A nanobody against a RelE/ParE family toxin

The target was a type II toxin-antitoxin system RelE/ParE family toxin from a Poribacteria bacterium.

Target sequence: MAQARVVFYRERSGQVPIQKWLEDLPKQHRRKCQLAIENLQKVGHRLKHPHVHRLTDGIYELRTRFGTNQYRILYFWYGSTIAVLTHGIAKKSSAVPQNEVQRARRRKRDFEQNPSLHTQEIG

Starting nanobody, numbered sequentially along its chain: QVQLQESGGGVVGPGGSLRLACAFSGRGFSKYNVAWFRQTPGEERDFVAAIRPVNNITSYGDFVEGRFTITRDNAKNTVNLQMNFLKPEDTADYYCAAIDPGGLYSGRDYWGQGTQVTVSS

Predicted complex (target, then binder):
Amino acid sequence: MAQARVVFYRERSGQVPIQKWLEDLPKQHRRKCQLAIENLQKVGHRLKHPHVHRLTDGIYELRTRFGTNQYRILYFWYGSTIAVLTHGIAKKSSAVPQNEVQRARRRKRDFEQNPSLHTQEIG
Amino acid sequence: QVQLQESGGGVVGPGGSLRLACAFSGRGFSKYNVAWFRQTPGEERDFVAAIRPVNNITSYGDFVEGRFTITRDNAKNTVNLQMNFLKPEDTADYYCAAIDPGGLYSGRDYWGQGTQVTVSS
């Protein structure tokens, strides 16, 4: 069974948007999001609907929820085995906003130009 | 408890120089990414410079254009920002931040209170 290596996108400043986002969530909600990330790590690119959805330009959303709060974690693949998580959003039943998709696309470009600068290992 | 204190701000003429210092207190200084940001009223913070713990890799915001240099002194638990050839548009509040090096549950950034830099004719 091929696992994926999950990393977080890191900005040039060293800030890690998804870590800040997770830290701002209530504890139970954060754990749901962390479990979804662990599942992506275990299953890799074989993780399918309804847990993930392909957006555009190689951007994917990892889906989870807690109660009425629906969470999306945007990510992309680097090579065949590394999943790079760009950031998380909370949304209500509508599609992921286009400005969030564009943010993920910009982070993907930044990462591809300098992966070592933009990688945050998670464990 | 991690705490950061900026110093070295002040008023300088165009083309002048200032040296900012970020004093870190608490455990684990040598493992933190340290970054400088700046902010003018009504605007979002701009990334200025960062220095990583591993190999002291540095990065700079595009507007820096080679004028600033960030350095780390692990013996003194300080990070310095040497600012040369200052322009009026460099006028801002300057903040240092210690960025958590990451891990399974850690993600908290620590911020200083800021030091004002004013470049006036």

All structures described here were modeled, and every effect on binding is a prediction drawn from them rather than a measurement.

The mutation G102R, in CDR3 of the nanobody, was predicted to impair binding. Gly102 had made only glancing contact with Gln19 and Gln120 of the target, and with arginine in its place the complex could not be modeled with confidence. There were thus no new contacts to interpret, although a long, charged side chain may be hard to accommodate where there had been none. The starting design remained the incumbent, the best design so far.

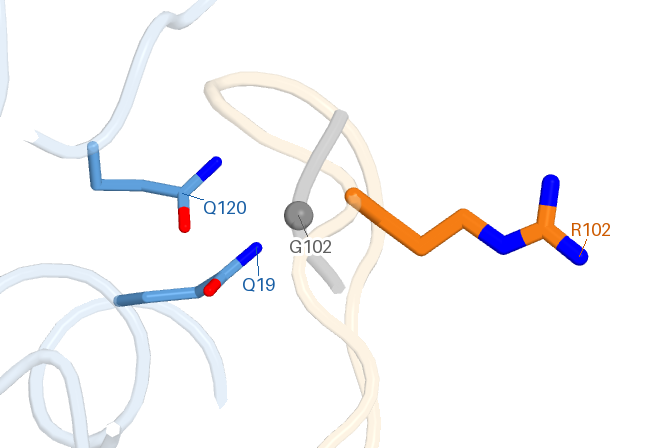
Close-up of G102R with target residues Gln19 and Gln120, showing the old side chain in gray, the new one in orange and the target's residues in blue. In every panel, a dashed line is a polar contact in that particular model; the text counts only contacts that most of the models share.

With R52M, in CDR2, predicted affinity increased greatly. Arg52 had packed against the target's Leu117 and hydrogen-bonded to its backbone, but had also placed a positive charge close to the target's Arg10. Met52 instead lay against Arg10 and Gly14, both in a loop near the target's N-terminus. In addition, Asn33 of CDR1 now rested on Gly14 and formed hydrogen bonds to the Gly14 backbone and to Gln120. Methionine keeps much of the reach of arginine without the charge, so the gain probably came from relieving repulsion while still filling the space. This mutant became the incumbent.

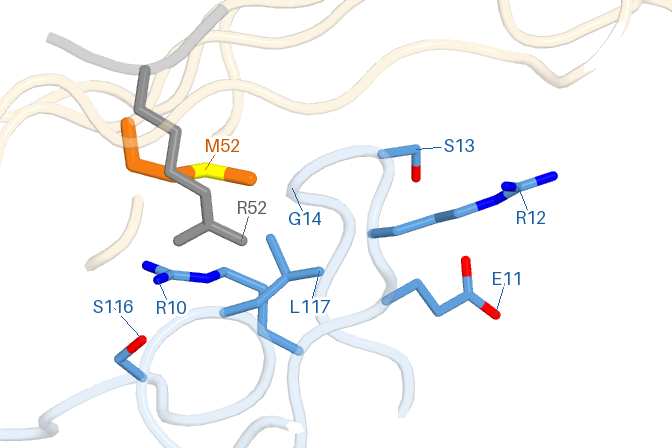
Close-up of R52M with the target's Arg10 to Gly14, Ser116 and Leu117.

The CDR3 mutation I99Y was predicted to be tolerated, leaving affinity about the same. Tyr99 covered Gly14 and Gln15 of the target loop, as Ile99 had. Elsewhere, the backbone of the nanobody's Asp100 lost its hydrogen bond to the target's Gln19, and the nanobody's Tyr105 no longer packed against the target's Gln34. An aromatic ring evidently fitted here, but any benefit may have been offset by these losses. The mutation was not kept.

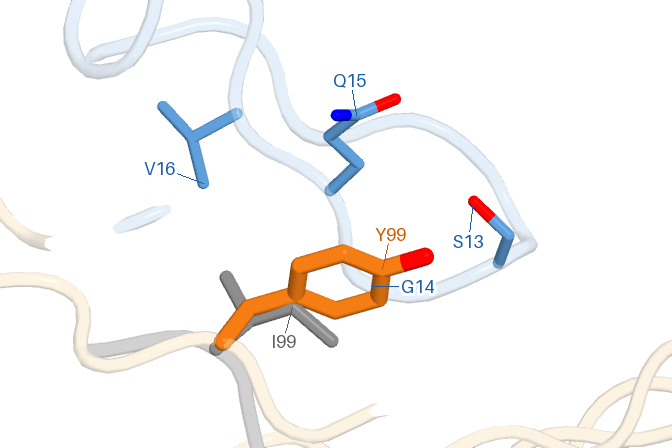
Close-up of I99Y with the target's Ser13, Gly14, Gln15 and Val16.

The G102K mutant was expected to be a weaker binder than the incumbent. Like the glycine it replaced, Lys102 only grazed the target's Gln19, while Tyr105, further along CDR3, lost its hydrogen bond to the target's Glu38. The lysine therefore found no useful partner and appeared to disturb its own loop. Since arginine had also fared poorly, either added bulk and charge or the loss of glycine's flexibility could have been responsible. Gly102 was retained.

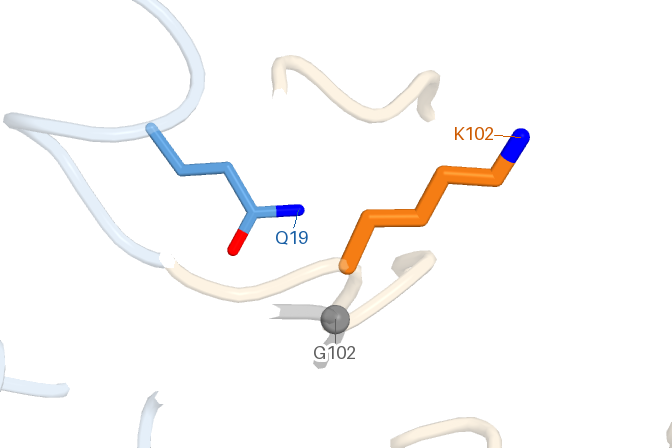
Close-up of G102K with the target's Gln19.

A50M, in CDR2, was predicted to be severely damaging. Ala50 had sat against the target's Ser13, and the longer Met50 reached Gly14 as well. The nanobody's Asn33, however, lost its packing on Gly14 and its hydrogen bonds to the Gly14 backbone and Gln120. A new backbone-to-backbone hydrogen bond between Leu104 of CDR3 and the target's Ile122 did not compensate. The methionine seems to have crowded Asn33 away from the target loop, a reminder that extra contact at one position can cost a neighbor more valuable interactions. The incumbent was unchanged.

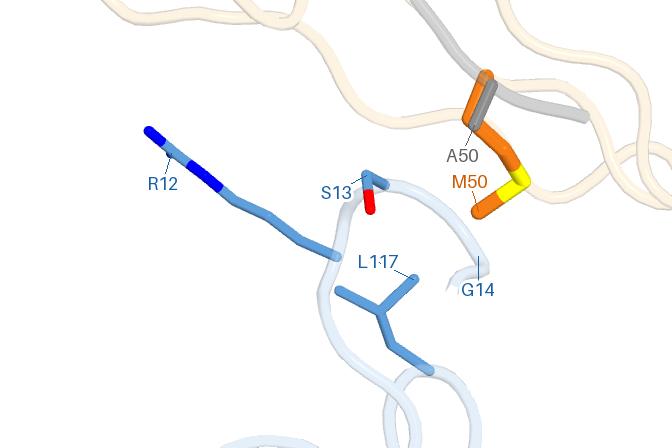
Close-up of A50M with the target's Arg12, Ser13, Gly14 and Leu117.

For L104M, in CDR3, predicted affinity was essentially unchanged. Leu104 had lain against Gln34, Ile37 and Glu38 on a target helix, with its backbone hydrogen-bonded to Gln34. Met104 preserved that bond and the packing on Ile37 and Glu38, and exchanged the packing on Gln34 for contact with Phe8, in a target strand. These similarly sized hydrophobic side chains appeared to serve the patch equally well, and leucine was kept.

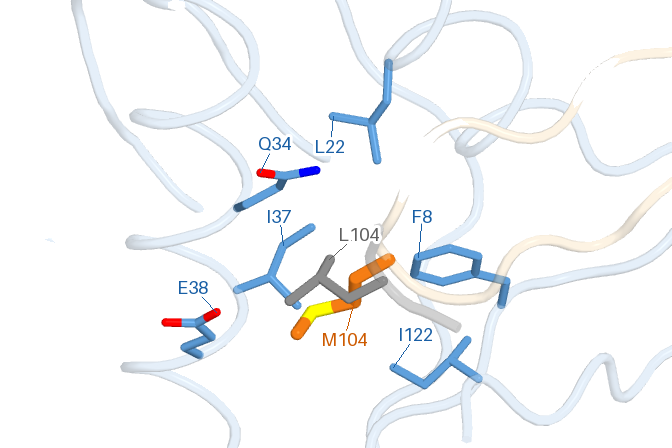
Close-up of L104M with the target's Phe8, Leu22, Gln34, Ile37, Glu38 and Ile122.

I99F was predicted to improve binding. Phe99 had the same target partners as Ile99, namely Gly14 and Gln15, and the nanobody's framework residue Phe37 lost its contact with the target's Ser13, so the contacts alone did not explain the gain. A flat ring may cover the exposed backbone at a glycine better than a branched side chain can. If so, the neutral result with tyrosine suggests that its hydroxyl group canceled the advantage. The mutant, now R52M+I99F, became the incumbent.

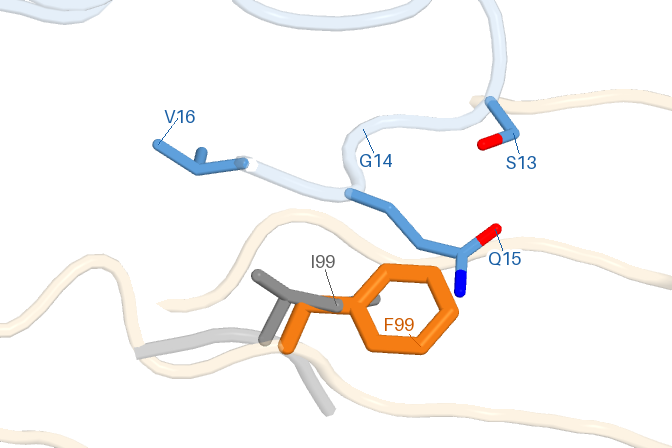
Close-up of I99F with the target's Ser13, Gly14, Gln15 and Val16.

Predicted affinity fell sharply with L104P. Whereas Leu104 had packed on the target's Gln34, Ile37 and Glu38 and made a backbone hydrogen bond to Gln34, Pro104 had no consistent contact with the target. The nanobody shifted its pose, and its Pro101 came away from the target's Gln120. Proline lacks an amide hydrogen, restricts the backbone and has less reach than leucine or methionine, any of which could have loosened CDR3 from the helix. The mutation was discarded.

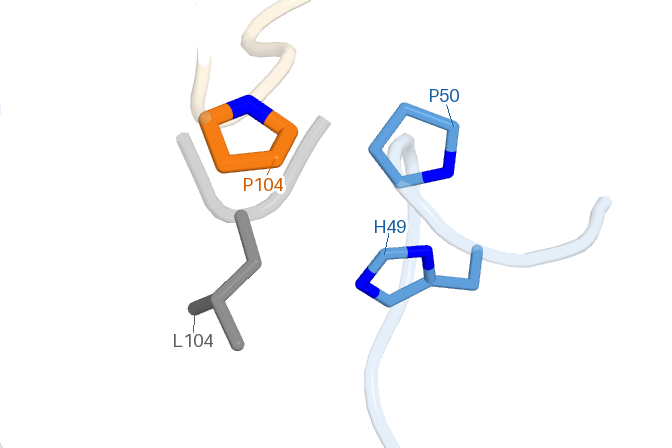
Close-up of L104P with the target's His49 and Pro50, the earlier nanobody superposed on the mutant's pose.

The CDR1 mutation N33D was predicted to impair binding severely. Asn33 had rested on the target's Gly14 and hydrogen-bonded to both its backbone and Gln120, whereas the Asp33 mutant yielded no reliable model of the complex. Aspartate has nearly the shape of asparagine, but its side chain is negatively charged and cannot ordinarily donate a hydrogen bond. A plausible reading is that this site needed a neutral donor, although the uncertain structure left that unconfirmed. Asn33 stayed.

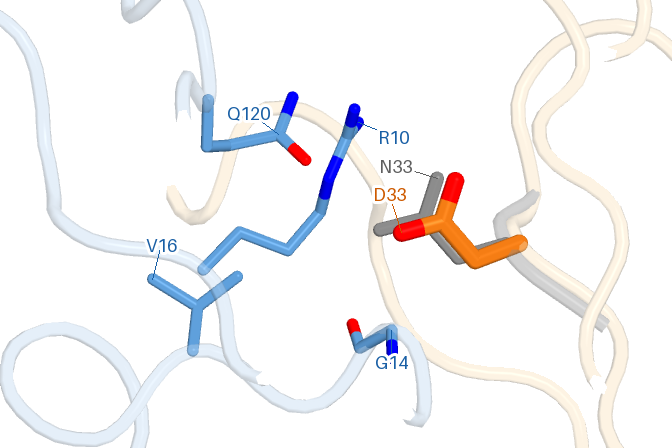
Close-up of N33D with the target's Arg10, Gly14, Val16 and Gln120, the mutant superposed on the incumbent's pose.

The M52S mutant was expected to be a much weaker binder. Met52 had packed against the target's Arg10 and Gly14, but the short Ser52 scarcely reached Arg10. The losses spread within the nanobody: Ile57 and Ser59 parted from the target's Leu117, and Pro101 from its Gln120. Serine is as uncharged as methionine, so avoiding repulsion was apparently not sufficient. The position also seemed to require enough nonpolar bulk to support the surrounding contacts, and methionine was retained.

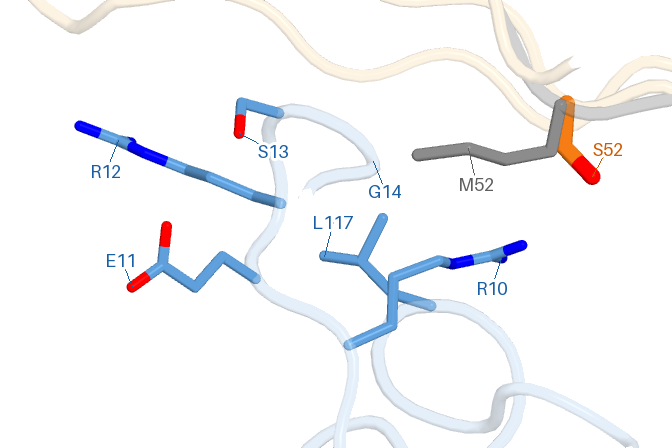
Close-up of M52S with the target's Arg10 to Gly14 and Leu117.

M52R, which restored the original residue in the presence of Phe99, gave a much lower predicted affinity. In place of methionine's packing on the target's Arg10 and Gly14, Arg52 hydrogen-bonded to the backbone of the target's Ser116 and again brought its charge near Arg10. The nanobody gained contact between Phe99 and Ser13 and a hydrogen bond from the Pro101 backbone to Gln120. However, its Asn33 lost the hydrogen bonds to Gly14 and Gln120, and its Ile57 left Ser116. This largely mirrored R52M, strengthening the inference that arginine here both repelled Arg10 and kept Asn33 from engaging. The incumbent stood.

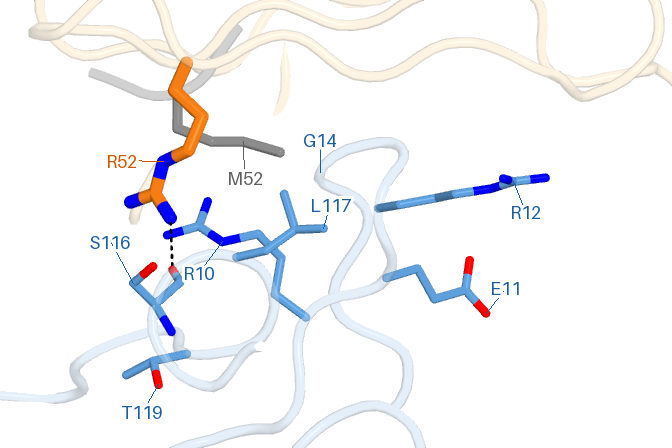
Close-up of M52R with the target's Arg10, Glu11, Arg12, Gly14, Ser116, Leu117 and Thr119.

S59Y, in CDR2, was predicted to be highly damaging. Ser59 had packed against the target's Arg12 and Leu117 while hydrogen-bonding to the Arg12 backbone. With Tyr59, the nanobody could not be placed on the target with any confidence. Tyrosine also bears a hydroxyl group, but at the far end of a large ring, so it probably could neither reproduce the bond nor fit the space. Ser59 was kept.

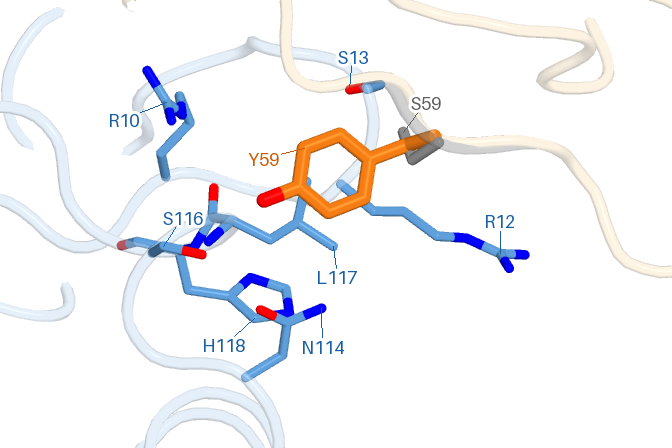
Close-up of S59Y with target residues including Arg10, Arg12, Ser13, Ser116 and Leu117, the mutant superposed on the incumbent's pose.

G107F, in CDR3, was predicted to be tolerated, with no clear change in affinity. Gly107 had only brushed Gln19 and Glu23 on a target helix, whereas Phe107 packed against both and against Lys20. Unlike position 102, this glycine site had room for a large side chain, but covering a polar surface with a purely nonpolar ring apparently brought no net gain. The mutation was not carried forward.

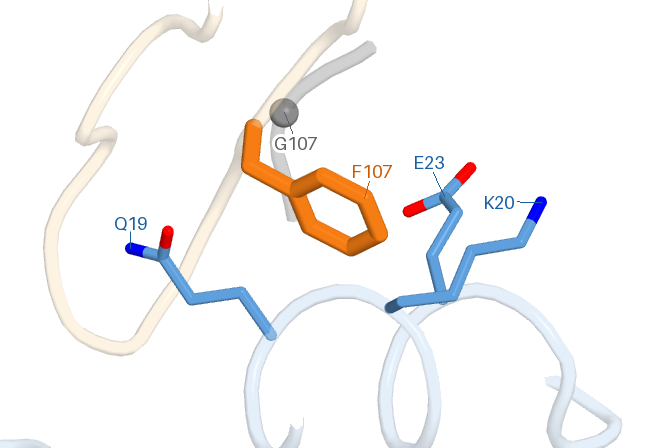
Close-up of G107F with the target's Gln19, Lys20 and Glu23.

Predicted affinity was higher with G107Y. Replacing the glycine's slight contacts, Tyr107 packed against the target's Val16, Gln19 and Lys20, and its backbone hydrogen-bonded to Glu23. The nanobody's Phe37 also regained contact with the target's Ser13. Because phenylalanine had made no clear difference, the hydroxyl group probably mattered, though the new hydrogen bond involved the backbone. It may have suited the polar surroundings and helped the ring settle toward Val16. This mutant became the incumbent.

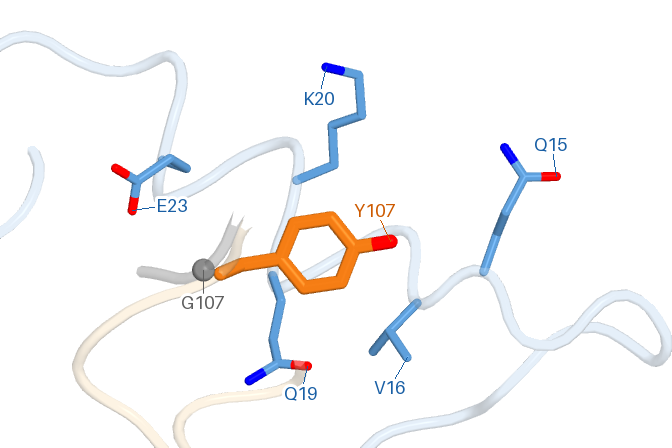
Close-up of G107Y with the target's Gln15, Val16, Gln19, Lys20 and Glu23.

With G102P, predicted affinity decreased steeply. Gly102 had lightly touched the target's Gln19, and Pro102 made no lasting contact at all. Its CDR3 neighbors suffered too, as Pro101 lost its packing on the target's Gln120 and Leu104 its packing on Gln34 and Glu38. Arginine, lysine and the uncharged proline had all been unfavorable here, which suggests that glycine was valuable for the loop shape it permitted. The mutation was rejected.

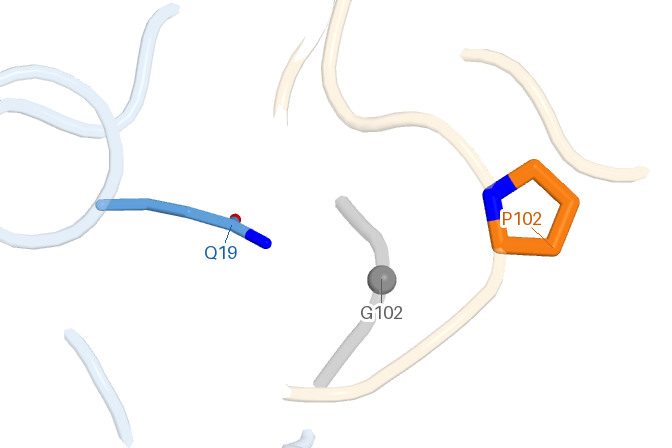
Close-up of G102P with the target's Gln19.

The best design overall was R52M+I99F+G107Y. Its interface was modeled with confidence, and it was expected to be a much stronger binder than the starting nanobody.

Final sequence: QVQLQESGGGVVGPGGSLRLACAFSGRGFSKYNVAWFRQTPGEERDFVAAIMPVNNITSYGDFVEGRFTITRDNAKNTVNLQMNFLKPEDTADYYCAAFDPGGLYSYRDYWGQGTQVTVSS

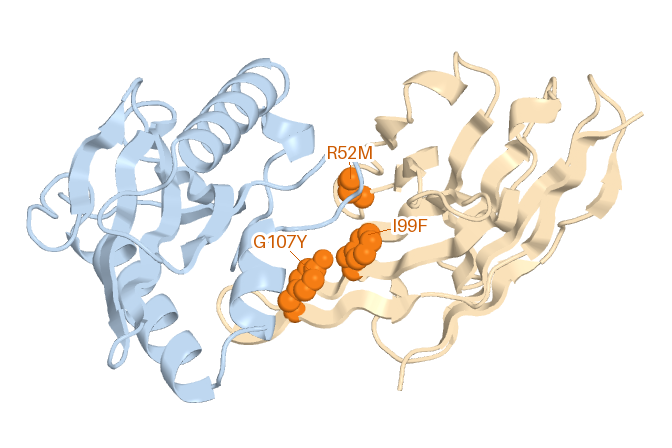
The whole final complex, with the target in pale blue, the nanobody in pale orange and the side chains that differ from the start as orange spheres.

The predictions favored a binder that fitted closely around the target loop from Arg10 to Val16. On the nanobody, this meant a long, neutral methionine at 52 against Arg10, a hydrogen-bonding asparagine at 33 and a phenylalanine at 99 over Gly14 and Gln15. Small residues were preferred at 50 and 59, with Ser59 bonding to the Arg12 backbone. Framework residues Phe37, Phe47 and Tyr60, and the salt bridge from Asp62 to the target's Arg12, also held this loop, while Ile57 covered the target's Ser116 and Leu117, though none of these was varied.

Along the target's helices, the predictions favored leucine or methionine at nanobody position 104 against Ile37 and Glu38, tyrosine at 107 against Gln19 and Lys20, and glycine at 102, presumably to let CDR3 take its shape. That loop also supplied hydrogen bonds from the Gly103 and Ser106 backbones to the target's Gln19, and from Tyr105 to its Glu38. The predictions disfavored a positive charge or a short side chain at 52, a negative charge at 33, added bulk at 50 or 59, proline at 104, and every replacement tried for Gly102.